Mutating an antibody against a Vagococcus DUF1617 protein

The starting design was an antibody Fv set against a DUF1617 family protein from Vagococcus, or possibly one domain of it. All structures and binding effects described here were computed, and none was measured.

Target sequence: MKLTITNLQVLNFTQFFNVVSAKGKHARAVAKFMKLVEAKRQEYAEDEYKIVNEYGVKDEDGQLIDPTTYNFRAEDAYKAGKEMMILKNEEVVIDLTEFEPYMSNLIEAIENNNAELKGNDLLIFDELLTELEKLGGN

Starting design: VH: QVQLVESGGGVVQPGRSLRLSCAASGFIISTADMHWVRQAPGKGLEWVALIFFTGGQIYYSDSVKGRFTISRDNSKNTLYLQLKSLRPDDTAVYYCVGDTFTPNGEPINHWGQGTLVTVSS VL: DIQMTQSPSSLSASIGDRVTITCRASRHIDDLLNWYQHKPGRAPKLLIYEASNLQAGVPSRFSGSGSGTDFTFTISSLQPEDFATYYCQQGYPDNFAFGGGTKVDIK

In silico complex, binder last:
Amino acid sequence: MKLTITNLQVLNFTQFFNVVSAKGKHARAVAKFMKLVEAKRQEYAEDEYKIVNEYGVKDEDGQLIDPTTYNFRAEDAYKAGKEMMILKNEEVVIDLTEFEPYMSNLIEAIENNNAELKGNDLLIFDELLTELEKLGGN
Amino acid sequence: QVQLVESGGGVVQPGRSLRLSCAASGFIISTADMHWVRQAPGKGLEWVALIFFTGGQIYYSDSVKGRFTISRDNSKNTLYLQLKSLRPDDTAVYYCVGDTFTPNGEPINHWGQGTLVTVSS
Amino acid sequence: DIQMTQSPSSLSASIGDRVTITCRASRHIDDLLNWYQHKPGRAPKLLIYEASNLQAGVPSRFSGSGSGTDFTFTISSLQPEDFATYYCQQGYPDNFAFGGGTKVDIK
């Protein structure tokens, strides 16, 4: 069982779990899944930093002005933007073989979350369940 | 299926303001550079404004700088253009455009169908 | 600001002809130049990116070349569906200027 998602989905799913509340077996399933996704988020963060450090606007001391908003130098902006977009759209594979026994508990935790979702969180919720349901194939 | 759908066009008097919206579906605008491009009747394409996928860098053509404001709301997956101090020569079809790249480095370029802005007395 | 000078402004050609359109940038833009096709009542379509790369799904009769300031777009054998206006567009993010366009009419 393998989950194939983009780096952008890794970022969005990591952030989405901040609004998920769970207990017992559901909390355990969420925590185990979050560890797998976090490993991919860390790999992404390393690759992102390389691009931002290469092309980012720096102050007179050579330090990045704002690494979180990707303020690229004008002459590099096309190339930097292209590299960042490629990176965000690249897919990663998460091996869920050992996670399979927790899958139904994870889906239940997401579906039964009592938090009221709105805006982008609604879109991420639907996208996450769609990806997990493809794998659940019961 | 990717769609970019512009709205907010109409007929207005010189000196007035409009706000254009571009709603995206099947396409995540936070991964793309977003543009407005316009075409006046009988004229060619004119680039108007760009907001980078980061939201931090914004550029305008000289013809609109100081009068138009591009912005986006990633939570609504929507791009905006605020048009102030409109002139008759701002009359055009306004297109929403999204540019990104596949993992293989091939461009993805999407255009809306446009919304007409007519500035006349 | 970068200015894009595109020529000719219009041309007429027969089916099967080789058509050539040129674009000159007012300063060096490396290979950051795109070519678009625009038909009345439709959204513009990207054909060529980064001066010479063919967009996926675009017929191989379309091609582009050049770097620096001088760029060329070619249709090797004009087809009836190629009746359109063609635009060059420079890809620097601080000014995405278009050329003035070339209207291609089939004789």

With each chain numbered sequentially, the antibody sat along the target's helical stretch from A74 to N89 and the loop before it. Heavy-chain F53 lay on target F72, G81, M84 and M85, and heavy-chain F101 on target Y78, K82 and M85. Heavy-chain T54 and Q57 hydrogen-bonded to the loop's backbone, while light-chain L32 and E50 met target Y78.

A script chose the mutations, and each trial was built on and compared with the best design so far, called the reference.

Trial 1. Heavy-chain F101→Y and G105→D came with light-chain L32→V and E50→G. Besides its packing, heavy-chain F101 had made a backbone hydrogen bond to target N89, and heavy-chain G105 had grazed target K82 and I86. Both light-chain residues had touched target Y78, with E50 also forming a salt bridge to target K82. Predicted affinity fell sharply. No reliable pose emerged; losing the salt bridge may have contributed, but no single mutation could be blamed.

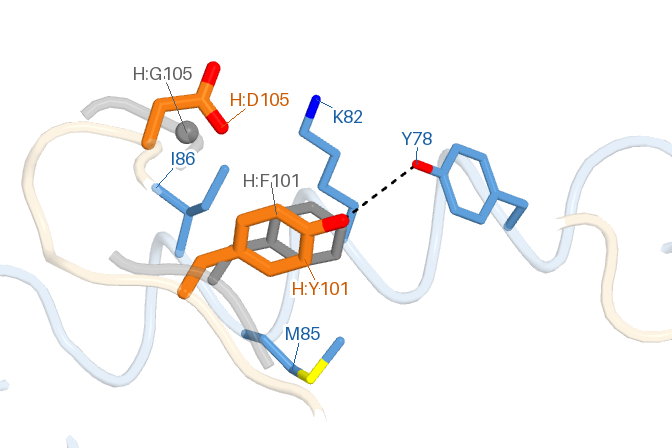
Heavy-chain F101→Y and G105→D beside target Y78, K82, M85 and I86, with old side chains gray, new ones orange and target residues blue. These views use one predicted model apiece and draw its polar contacts as dashes; only those that persist from model to model count as bonds in the text.

Trial 2. Heavy-chain A32→L enlarged a CDR-H1 residue that had only brushed target M85. The binder was predicted to roughly match the reference. Leucine reached M85 no better, and contacts gained elsewhere, including a hydrogen bond from heavy-chain T100 to target N89, may have been offset by others lost. The alanine stayed.

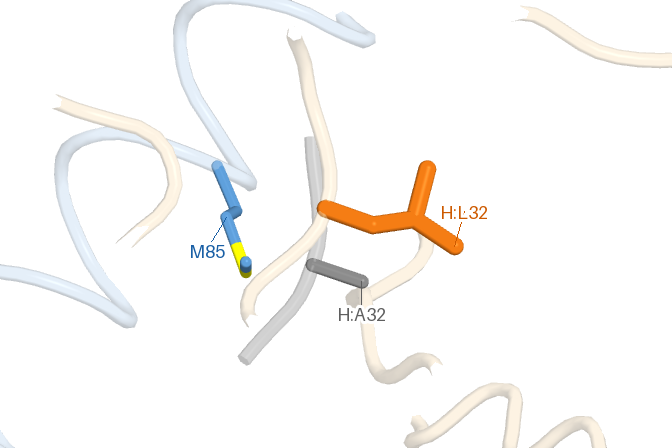
Heavy-chain A32→L beside target M85.

Trial 3. Heavy-chain F53→W changed the CDR-H2 ring resting on target F72, G81, M84 and M85. Modelled binding was impaired, and the mutation was dropped. The complex had no dependable pose. Glycine leaves a shallow hollow on a helix, and tryptophan may have been too large for the one at target G81.

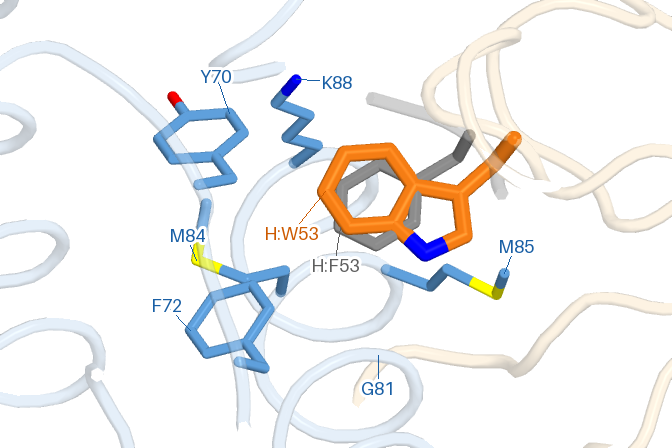
Heavy-chain F53→W with target Y70, F72, G81, M84, M85 and K88.

Trial 4. Heavy-chain T100→S removed a methyl group from a CDR-H3 residue in faint contact with target M85 and N89. The computed outcome was an improvement, and this became the reference. Serine touched the same residues just as lightly, so the contacts did not explain the gain. Losing the branch may have let the loop settle more easily.

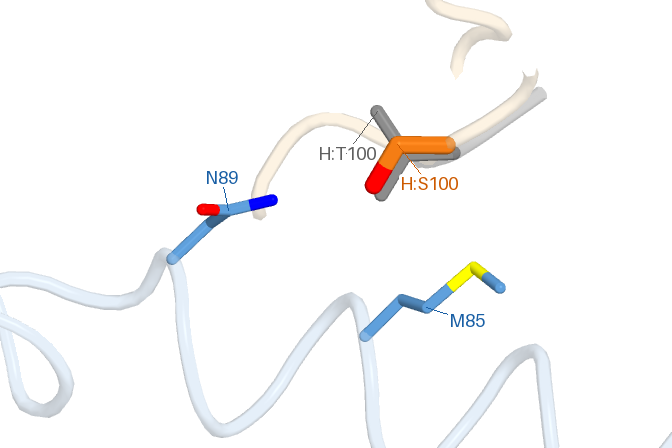
Heavy-chain T100→S near target M85 and N89.

Trial 5. Heavy-chain T54→R was paired with light-chain Y92→L. The threonine had leaned on target Y70, and the tyrosine on target A77 and Y78. The pair greatly weakened predicted affinity and was discarded. With no trustworthy pose, the cause stayed open: a long, charged arginine might have crowded the target loop, or the tyrosine's packing might have been missed.

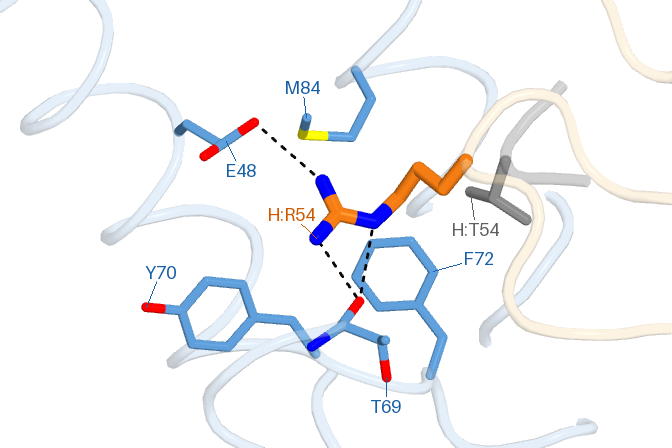
Heavy-chain T54→R with target E48, T69, Y70, F72 and M84.

Trial 6. Heavy-chain P103→A and light-chain P93→G took a proline out of each CDR3. The first had rested against target N89 and E90, and the second had skimmed target A74. This binder was predicted to outbind the reference and replaced it. Alanine kept its contacts, glycine made no lasting ones, and heavy-chain F53 lost touch with target Y70. Proline restricts the backbone, so extra freedom in either loop may have helped.

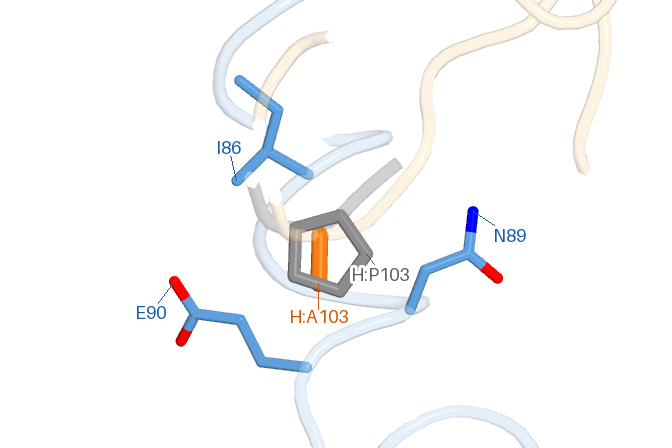
Heavy-chain P103→A beside target I86, N89 and E90.

Trial 7. Heavy-chain F52→L and light-chain G91→L put leucines where phenylalanine had covered target A77 and glycine had hardly reached target Y78. Modelled binding was essentially unaltered, so neither was kept. Heavy-chain L52 still met A77, and light-chain L91 now pressed on Y78. Such gains were perhaps cancelled as heavy-chain T31 left target L8 and heavy-chain S75 lost a backbone hydrogen bond to target N120.

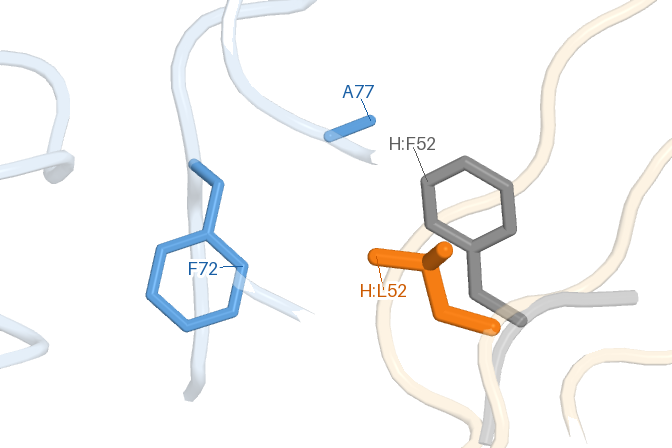
Heavy-chain F52→L with target F72 and A77.

Trial 8. Heavy-chain F53→E, T54→S and F101→W were combined with light-chain E50→V. In that order, the old residues had contacted the target's G81, M84 and M85 patch; its Y70; its Y78, K82, M85 and N89; and its Y78 and K82. The computed result was a large loss. Heavy-chain S54 and W101 preserved their contacts, but heavy-chain E53 gave up G81 and M84 while forming a salt bridge to target K88. Light-chain V50 lost both the hydrogen bond to Y78 and the salt bridge to K82. Putting charge on a nonpolar patch and removing a well-paired charge were both plausible causes.

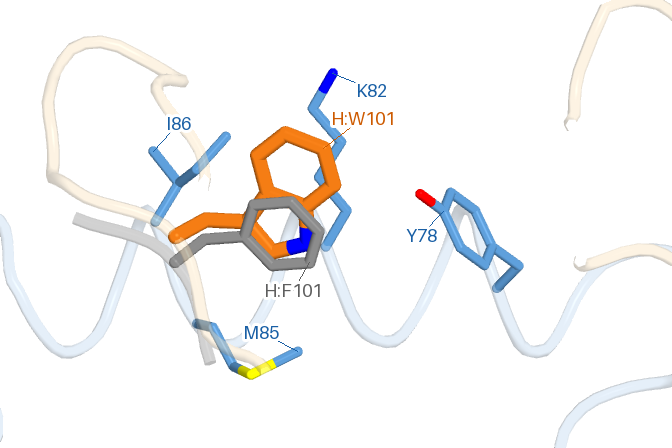
Heavy-chain F101→W against target Y78, K82, M85 and I86.

Trial 9. Heavy-chain Q57→R replaced a glutamine hydrogen-bonded to the backbone of target F72, while heavy-chain A103→P restored the proline beside target N89 and E90. Predicted affinity weakened, and the reference stood. Arginine kept the backbone bond and added one to target N71, and proline packed as alanine had. The contacts did not account for the loss, though a stiffer CDR-H3 would fit with trial 6.

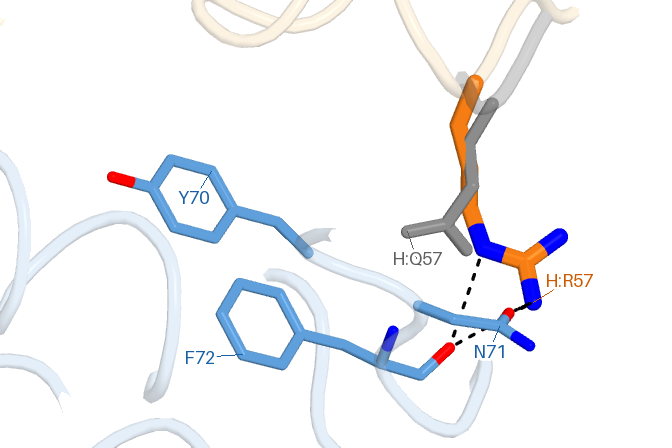
Heavy-chain Q57→R by target Y70, N71 and F72.

Trial 10. Heavy-chain G105→Y placed a ring in CDR-H3 where glycine had just grazed target K82 and I86. The binder was predicted to fall far short of the reference. Tyrosine did pack against I86, but the bond from heavy-chain S75 to target N120 disappeared. The loop may have needed glycine's small size or its unusual backbone angles.

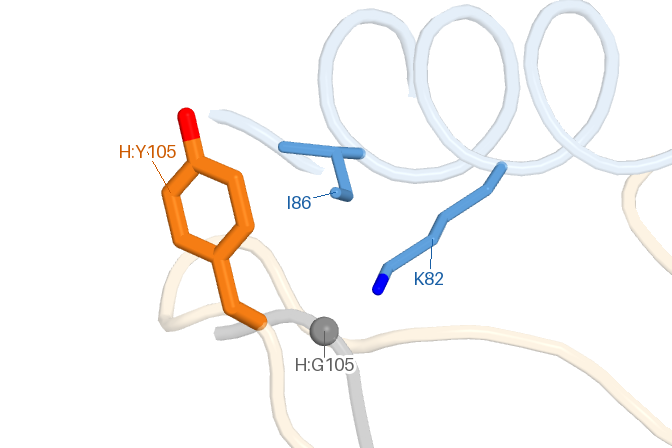
Heavy-chain G105→Y next to target K82 and I86.

Trial 11. Heavy-chain T31→V, G105→S and I108→Y joined light-chain L32→F. On the target, the threonine had met L8 and the leucine Y78, while the glycine had lightly touched K82 and I86, and the isoleucine N89. Modelled binding worsened, and the set was dropped. Heavy-chain V31 added target K88 and light-chain F32 added target K79, with the other two still peripheral. The contacts offered no explanation, though the loss of the glycine was again a suspect.

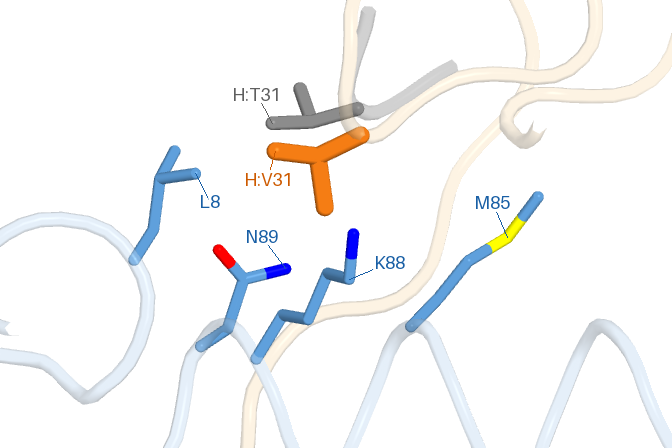
Heavy-chain T31→V with target L8, M85, K88 and N89.

Trial 12. Heavy-chain F53→H alone swapped the ring lying over target G81, M84 and M85. The predicted outcome was a loss, leaving phenylalanine in place. Histidine held on to G81 and M85 but no longer reached M84. A smaller, polar ring probably suited this greasy methionine surface less well.

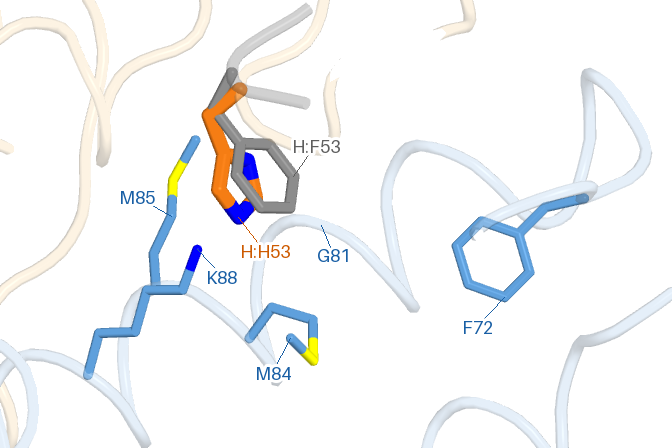
Heavy-chain F53→H with target F72, G81, M84, M85 and K88.

Trial 13. Heavy-chain F52→W, Q57→R and A103→P came with light-chain F96→R. The heavy-chain residues had touched target A77, the F72 backbone, and N89 and E90, respectively; the light-chain one had no persistent target contact. Computed affinity declined, and none was retained. Each position kept much the same partners, so the cause was unclear, although the heavy-chain Q57→R and A103→P pair had also fared poorly in trial 9.

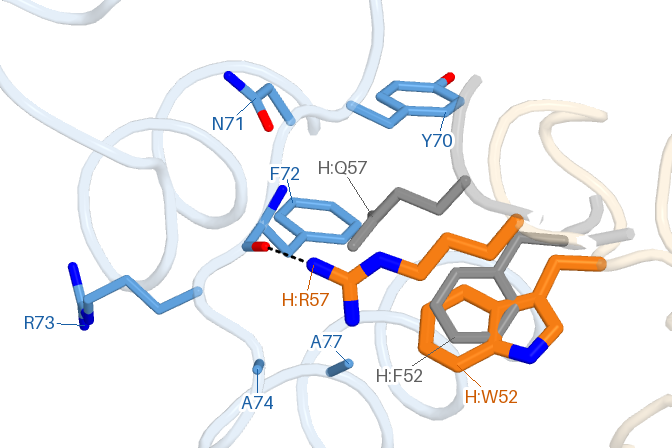
Heavy-chain Q57→R and F52→W with target Y70, N71, F72, R73, A74 and A77.

Trial 14. Light-chain Y92→F removed the hydroxyl from a CDR-L3 residue that now only brushed target E75. The binder was expected to perform about like the reference, which stayed. Phenylalanine sat more firmly against E75, and the hydroxyl apparently contributed little.

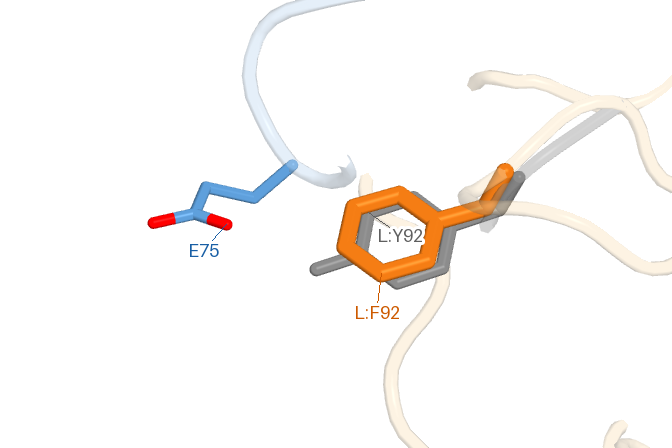
Light-chain Y92→F beside target E75.

Trial 15. Heavy-chain Q57→K was tried with light-chain G91→L. The glutamine had bonded to the backbone of target F72, and the glycine had scarcely met target Y78. Modelled binding hardly changed, and neither was adopted. Lysine traded the F72 bond for one to target N71, leucine packed against Y78, and heavy-chain S75 lost its bond to target N120. The exchanges may simply have balanced.

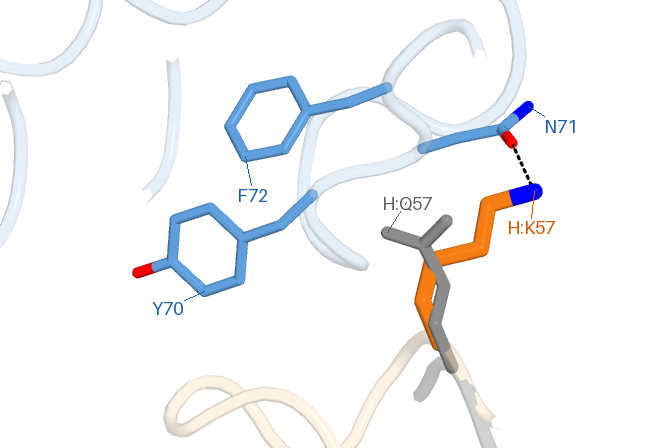
Heavy-chain Q57→K near target Y70, N71 and F72.

Trial 16. Heavy-chain T31→N, F53→L and T54→S accompanied light-chain G91→L. The old residues had met, in order, the target's L8; its G81, M84 and M85; its Y70; and, faintly, its Y78. Predicted engagement improved, making this the new reference. Heavy-chain N31 hydrogen-bonded to the backbone of target M85 and packed against M85 and K88. Heavy-chain L53 and S54 preserved their contacts, and light-chain L91 lay against Y78. The new hydrogen bond and continued nonpolar cover were plausible contributors, but none of these mutations was tested alone.

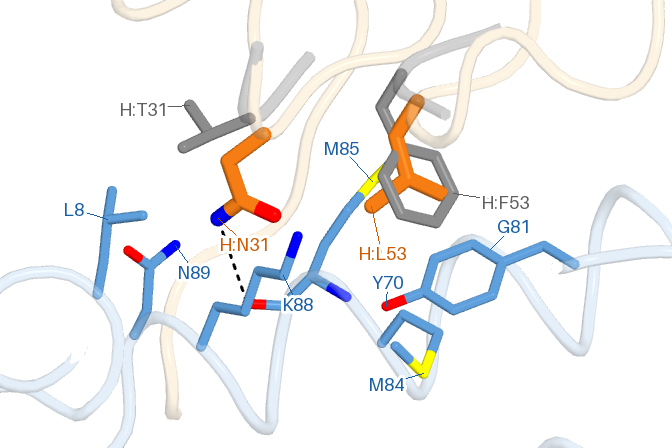
Heavy-chain F53→L and T31→N with target L8, Y70, G81, M84, M85, K88 and N89.

The best design overall came from trial 16. It carried heavy-chain T31→N, F53→L, T54→S, T100→S and P103→A, plus light-chain G91→L and P93→G. It was predicted to bind far better than the start, with a confidently modelled interface.

Final design: VH: QVQLVESGGGVVQPGRSLRLSCAASGFIISNADMHWVRQAPGKGLEWVALIFLSGGQIYYSDSVKGRFTISRDNSKNTLYLQLKSLRPDDTAVYYCVGDSFTANGEPINHWGQGTLVTVSS VL: DIQMTQSPSSLSASIGDRVTITCRASRHIDDLLNWYQHKPGRAPKLLIYEASNLQAGVPSRFSGSGSGTDFTFTISSLQPEDFATYYCQQLYGDNFAFGGGTKVDIK

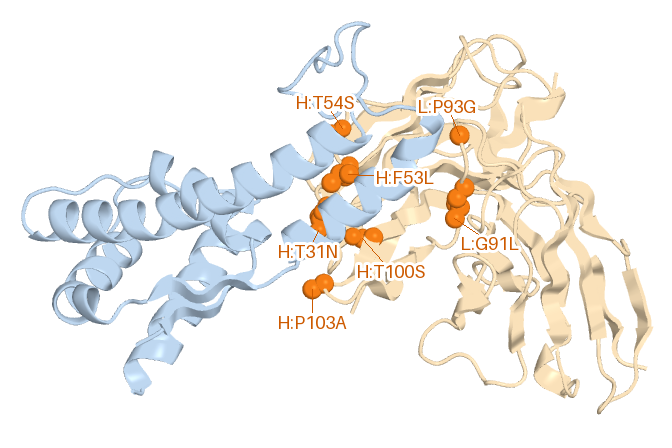
The final complex, with the target pale blue, the binder pale orange and side chains that differ from the start as orange spheres.

The predictions favored nonpolar cover along the target helix: leucine or phenylalanine at heavy-chain 53 over target G81, M84 and M85, and an aromatic ring at heavy-chain 101 across target Y78, K82 and M85. Light-chain L32 and L91 flanked target Y78 in the best design, while light-chain E50 bonded to it and paired with target K82. At the edges, heavy-chain N31 and Q57 supplied hydrogen bonds to the target backbone.

The predictions also favored small residues in CDR-H3: serine at heavy-chain 100, glycine at 105 and, less certainly, alanine at 103. They argued against tryptophan or histidine at heavy-chain 53 and tyrosine at 105. On evidence from combined mutations only, they also discouraged charge at heavy-chain 53 or 54 and the removal of light-chain E50. Extra contacts alone were a poor guide to predicted binding.